Engineer: A tryptophan on a strand stands out at this site on RsmD, the 16S rRNA (guanine(966)-N(2))-methyltransferase from an Omnitrophica bacterium. The minibinder facing it has 63 residues.

Target: MRITGGDFKGHFLKTARTKNVRPTREMVRKAVFDVLEGFVPGKQVLDLFSGSGAFGFEALSRGAQHVSFVENKYAAVKTIKSNIMTLKVDPRGKIIAKDVFLSLDMLEKKEEKFDIIFADPPYHKNLAKKCLLQIDNCDILNTPAMVVMEHYKKDELPNVLGTLTLWQFKQYGDSAVSFYTPV

Starting binder: MSARTRRRLENHLLLVALAAGQFARAEETDDVEEKFEELRQAIRPLREFLRENPKDFKGYLDF

Co-folded model of the target and the binder:
Amino acid sequence: MRITGGDFKGHFLKTARTKNVRPTREMVRKAVFDVLEGFVPGKQVLDLFSGSGAFGFEALSRGAQHVSFVENKYAAVKTIKSNIMTLKVDPRGKIIAKDVFLSLDMLEKKEEKFDIIFADPPYHKNLAKKCLLQIDNCDILNTPAMVVMEHYKKDELPNVLGTLTLWQFKQYGDSAVSFYTPV
Amino acid sequence: MSARTRRRLENHLLLVALAAGQFARAEETDDVEEKFEELRQAIRPLREFLRENPKDFKGYLDF
Repeated sequence: MRITGGDFKGHFLKTARTKNVRPTREMVRKAVFDVLEGFVPGKQVLDLFSGSGAFGFEALSRGAQHVSFVENKYAAVKTIKSNIMTLKVDPRGKIIAKDVFLSLDMLEKKEEKFDIIFADPPYHKNLAKKCLLQIDNCDILNTPAMVVMEHYKKDELPNVLGTLTLWQFKQYGDSAVSFYTPV
Repeated sequence: MSARTRRRLENHLLLVALAAGQFARAEETDDVEEKFEELRQAIRPLREFLRENPKDFKGYLDF
């Protein structure tokens, strides 16, 4: 996993062995942060289905104030922890080793709020839509805010939800990234 | 201005700022027209929002 911009640009971070890391994923991540550039500094970030933490560490490199990494796989959690130590970002990174949907409930009850939410669910079980709907129903967003969903290109995500509206849709091979905002 | 109207304004302004940044950073060989169109698509909803709230935004519709 290579960081593409910011203070840690060019650093290679450990990746979980359970997933193949492809150059296309690095390119997608760079493209997402090109969209978000200028908004990331000083922000509170939630990284759902974090994997090895690629999105969250990119956000930290680009000046995010704090990242909460949500991941329940042991190998991925261990990898995120190792990368936090390597980059020496301990005060700016927190790991929630728990199911995403339980974590969203917990975060709302704790009255935690985020400027940017990134989610990269597995491409099955309608997890992308389920995750988006729960984010829409939770009171966990600051103002202004952006929700970034990476999902299978053929997933049918709503254009308008109760609070969130689709702003941009970008396709990268079989994956897509959908940007939602509470306009 | 109500708290809800202010929150919606701030989100619209974010979208314009992000699209403007993408346009400003567009490379000559690439999607400059696409980035400009994305900026126009961010501006159009903001203008409509301002028009829908004339008590708060009279005079901001001159662009």

Analyst: That is the target's Trp167, and the binder's first helix lies across it and the neighbouring loops. Every structure and binding outcome here is a computational prediction, not a measurement.

Engineer: Does F63L improve complementarity with the target?

Analyst: No, predicted binding is essentially unchanged. Neither phenylalanine nor leucine at the binder's tail makes steady contact with the target. The starting design remains the parent sequence.

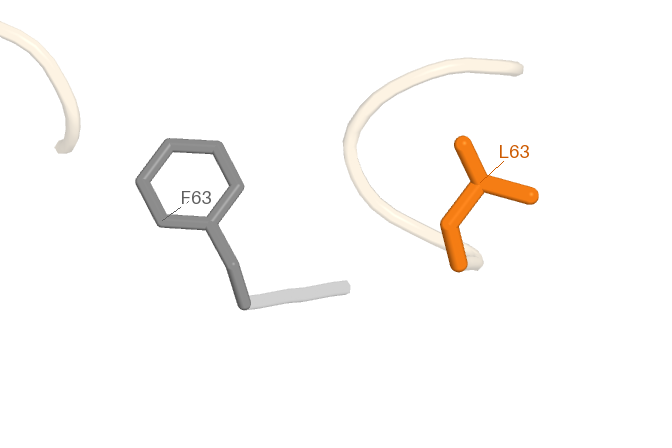
F63L, with the old binder laid onto the new pose and no target residue near enough to draw; close-ups show old side chains in gray, new ones in orange and target residues in blue. Throughout, dashed lines are the polar contacts of just the one model drawn; the discussion ignores those that don't recur across predictions.

Engineer: What is the expected affinity change for L15P?

Analyst: None to speak of, so the parent sequence stays. Proline usually strains a helix, yet here it rests against the target's Trp167 and Thr181 as leucine does. The binder's Leu14 gains contact with Met146, while its Asn11 loses a hydrogen bond to Thr181, so the changes may offset each other.

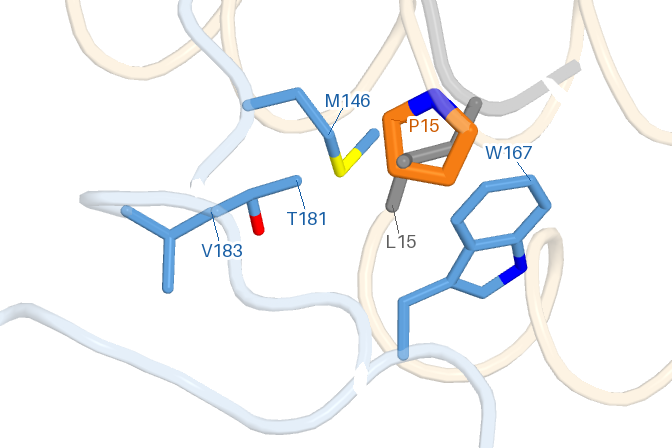
L15P beside the target's Met146, Trp167, Thr181 and Val183.

Engineer: Would E10Y/L15F likely compromise the binder's hold?

Analyst: Yes, severely, and the prediction offers no reliable pose. In the parent sequence, Glu10 lies against the target's Thr143, and Leu15 against Trp167 and Thr181. Aromatic rings may be too bulky here, but neither mutation can be blamed individually. Both are dropped.

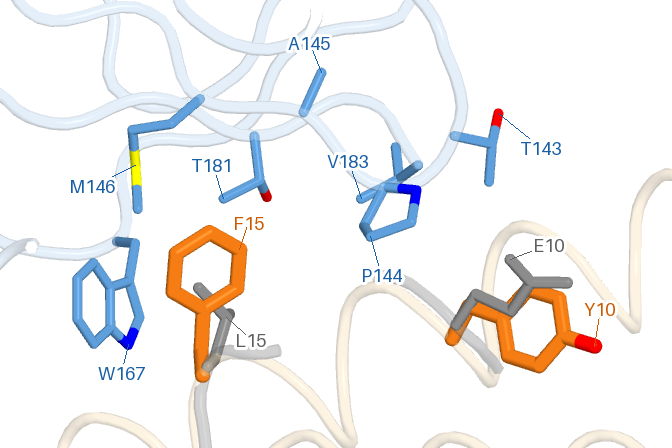
E10Y/L15F with the target's Thr143, Pro144, Trp167 and Thr181.

Engineer: Assess whether E48A damages binding.

Analyst: It doesn't; computed binding is stable. This position on the binder's second helix has no lasting target contact with either side chain. The parent sequence keeps its glutamate.

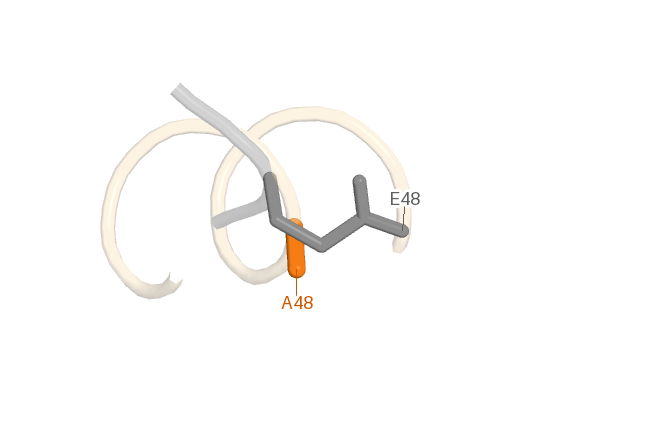
E48A, with no target residue close enough to draw.

Engineer: Characterise the effect of R7T/N11M.

Analyst: Strongly unfavourable in the prediction, so the pair is discarded. Threonine keeps arginine's contact with the target's Thr143. Methionine sits against Pro144, Thr181, Pro182 and Val183, but cannot reproduce Asn11's hydrogen bonds to Thr181 and the backbone of Ala145 and Pro182. The binder's Arg8 and Glu10 also lose their contacts. The missing hydrogen bonds are a plausible cause, though this pair cannot establish that.

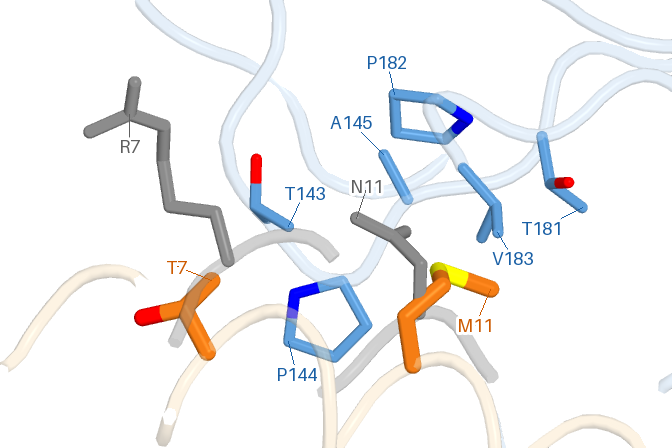
R7T/N11M with the target's Thr143, Ala145, Thr181 and Pro182.

Engineer: Would N11L/A19G bind any differently from the parent sequence?

Analyst: Yes, far more weakly by prediction, with no dependable pose. Leucine is about asparagine's size but lacks its hydrogen-bonding amide. The binder's Ala19 only grazes Trp167, yet glycine there could loosen the helix. Either might contribute, and neither is kept.

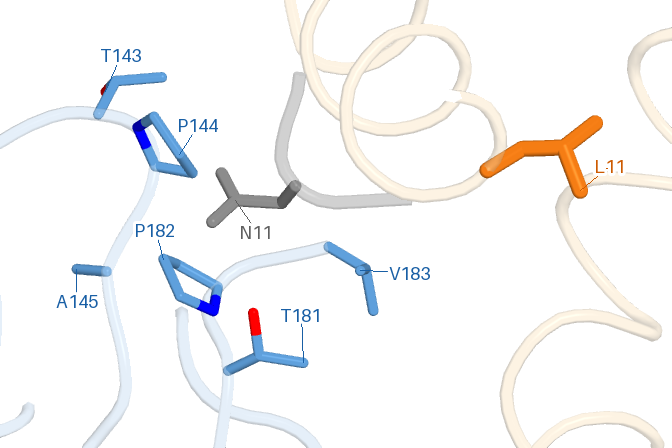
N11L, laid onto the earlier design's pose, near the target's Ala145, Thr181 and Pro182.

Engineer: Does R8G/R25Y improve the fit at the interface?

Analyst: No, predicted binding worsens, and the parent sequence stands. Glycine gives up Arg8's contact with the target's Val183. Tyrosine replaces neither Arg25's salt bridge with Glu37 nor its hydrogen bond to the Asp34 backbone. The binder's Asn11 also loses its bonds to Thr181 and Pro182. Both ends of the helix's contact face give way, so the cost cannot be apportioned.

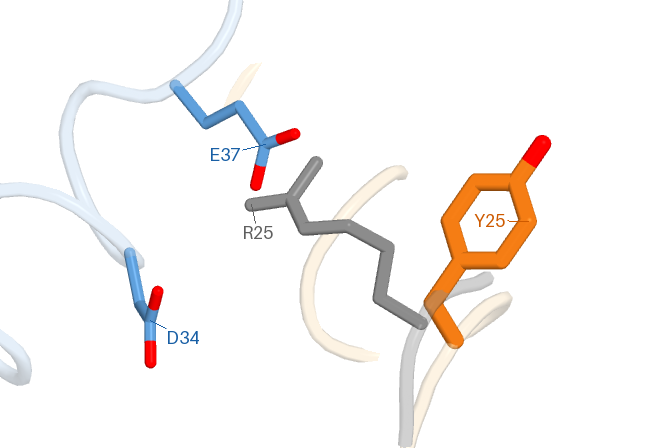
R25Y beside the target's Asp34 and Glu37.

Engineer: What affinity change is expected for R8L/L15F?

Analyst: A large decrease, with no trustworthy pose, so nothing carries forward. The pair alters the binder's contacts with Val183 and with Trp167 and Thr181. Phe15 recurs in badly faring pairs, which suggests crowding beside the tryptophan, although it never appears alone.

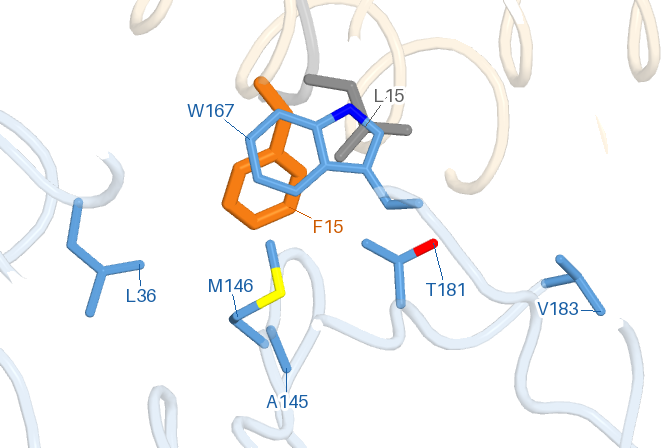
L15F among the target's Met146, Trp167, Thr181 and Val183.

Engineer: Would L15N/E38K likely compromise the hold?

Analyst: Unlikely; the hold is predicted to tighten, and this becomes the parent sequence. Asn15 keeps leucine's contacts with Trp167 and Thr181 and adds a hydrogen bond to that threonine. The binder's Asn11 lets go of Thr181, the Pro182 backbone and Val183. On the second helix, Glu38's salt bridge with the target's Lys170 gives way to Lys38 resting against Gln168. This round alone cannot divide the credit.

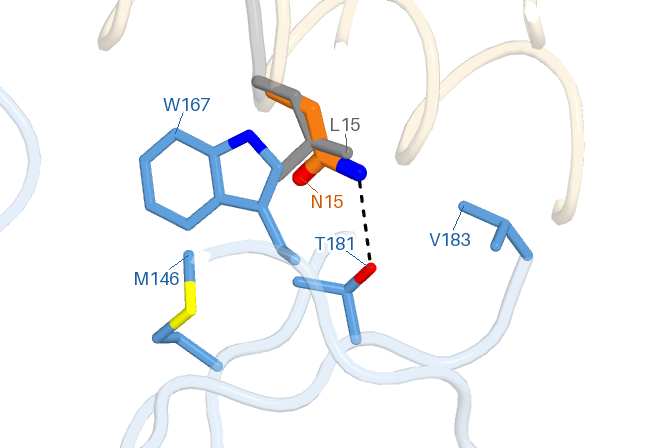
L15N with the target's Met146, Trp167, Thr181 and Val183.

Engineer: Assess whether A19M/R25K damages binding.

Analyst: It does; modelled binding suffers greatly and no convincing pose emerges. Ala19 just brushes the target's Trp167 and Gln168, so methionine may lack room. Lysine keeps Arg25's charge but not the branched guanidinium group suited to reaching both Glu37 and the Asp34 backbone. Either explanation is possible, and the pair is dropped.

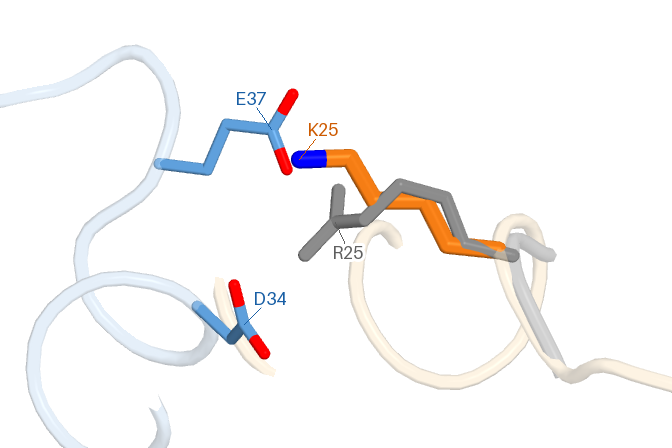
R25K, laid onto the earlier design's pose, near the target's Asp34 and Glu37.

Engineer: Characterise the effect of reverting with N15L.

Analyst: Unfavourable: predicted binding suffers, so Asn15 stays. Leucine still touches Trp167 and Thr181 but cannot hydrogen-bond to the threonine. The binder's Asn11 regains that bond and its Val183 contact, while Gln22 loses the target's Val35. With Lys38 held constant, this isolates a benefit from Asn15, probably because its amide suits the threonine's hydroxyl.

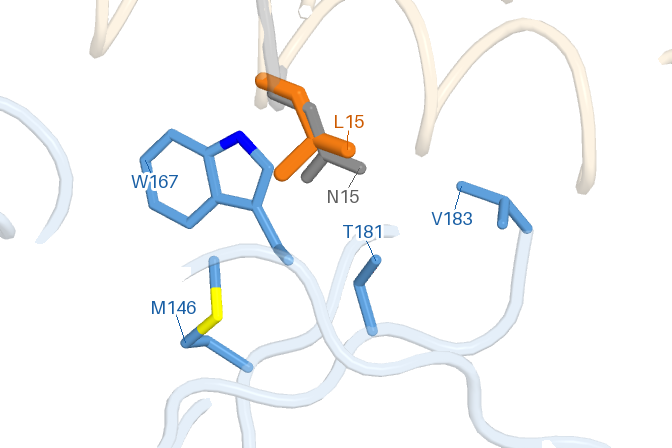
N15L beside the target's Met146, Trp167, Thr181 and Val183.

Engineer: Would A17R bind any differently from the parent sequence?

Analyst: Yes, it is expected to bind more strongly, and it becomes the parent sequence. Alanine has no steady target contact, and arginine only skims the target's Gly38 and Phe39. Elsewhere, the binder's Glu10 gains contact with Pro144, Leu18 with Leu36, and Gln22 hydrogen-bonds to Gln168, although Arg25 loses its salt bridge with Glu37. Arginine's own contacts hardly explain the gain, which may come from the helix settling differently.

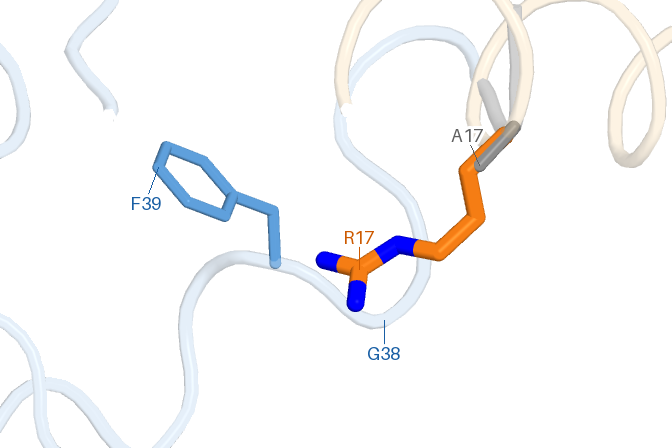
A17R near the target's Gly38 and Phe39.

Engineer: Does L18F improve complementarity?

Analyst: No, computed binding worsens sharply and the pose becomes uncertain. The binder's Leu18 sits against the target's Leu36 and Trp167. Phenylalanine is also hydrophobic, so its larger, rigid ring is the likely problem. This single mutation is enough to cause the decline, and leucine stays.

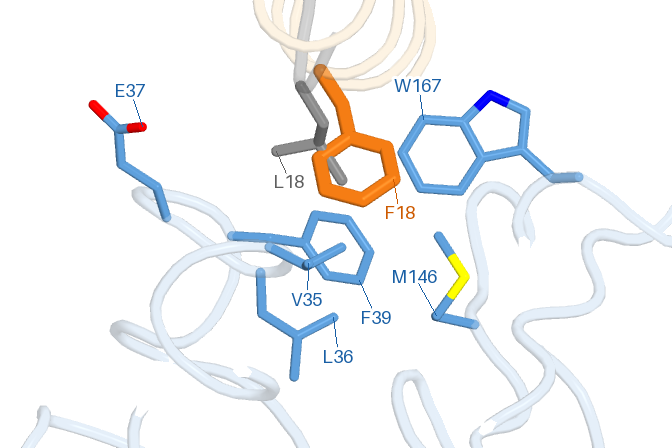
L18F among the target's Val35, Leu36, Phe39, Met146 and Trp167.

Engineer: What is the expected affinity change for R7N/N11F?

Analyst: A steep decrease, without a credible pose, so the parent sequence holds. Its Arg7 touches the target's Thr143, while Asn11 lies against Pro144 and Pro182 and bonds to the Ala145 backbone. Phenylalanine cannot make that bond. Every hydrophobic replacement of Asn11 fares badly, though always alongside another mutation.

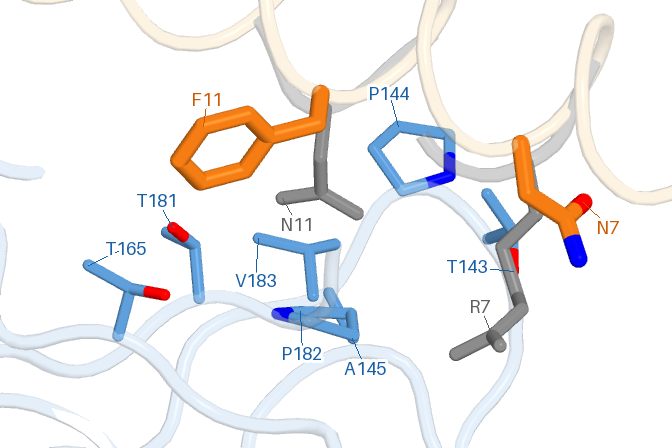
R7N/N11F with the target's Thr143, Pro144, Ala145 and Pro182.

Engineer: Would R7T alone likely compromise the hold?

Analyst: Unlikely; the modelled hold stays about the same, and the parent sequence is retained. Threonine keeps arginine's contact with Thr143, adds a hydrogen bond to it and touches Pro182, while the binder's Asn11 gains contact with Thr181. These additions bring no clear benefit. The tolerance does point to N11M as the likelier trouble in R7T/N11M, although the background differs.

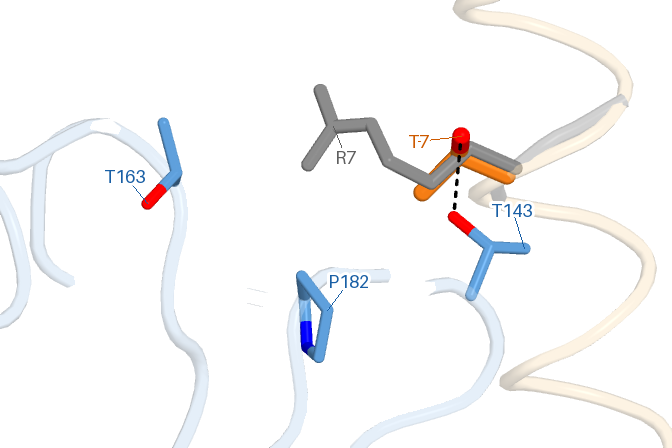
R7T beside the target's Thr143, Thr163 and Pro182.

Engineer: Which design comes out best overall?

Analyst: The one carrying L15N/A17R/E38K. It is predicted to bind far better than the start, with a confidently modelled interface.

Final binder: MSARTRRRLENHLLNVRLAAGQFARAEETDDVEEKFEKLRQAIRPLREFLRENPKDFKGYLDF

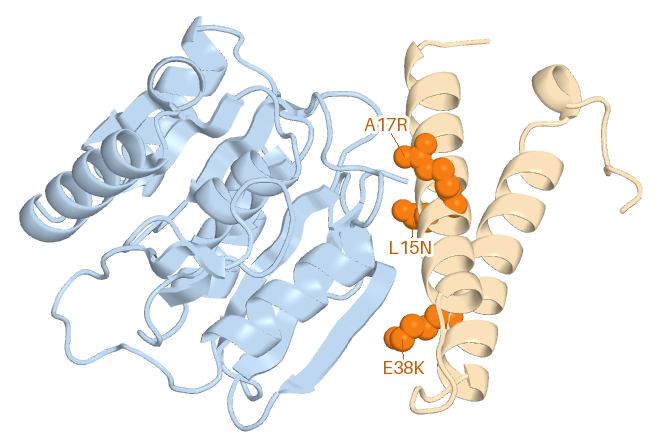
The final complex, with the target pale blue, the binder pale orange and the L15N/A17R/E38K side chains as orange spheres.

Engineer: What does this target want from a binder?

Analyst: The predictions favour a helix that combines modest hydrophobic side chains with well-placed amides. The binder's Leu14 covers the target's Phe39 and Pro144, and Leu18 fits against Leu36 and Trp167. Asn11 bonds to the Ala145 backbone, Asn15 to Thr181 and Gln22 to Gln168. Arginine is favoured over alanine at binder position 17, perhaps indirectly, and Arg25 reaches the Asp34 backbone and Glu37. Lys38 comes along with Asn15, but its own value is unresolved. Binder positions 7, 48 and 63 tolerate the single mutations tried.

The clearest things to avoid are phenylalanine at position 18 and a return to leucine at 15. On the weaker evidence of paired mutations, the predictions also discourage hydrophobic residues at 11, an aromatic ring at 15, and replacing Ala19 or Arg25.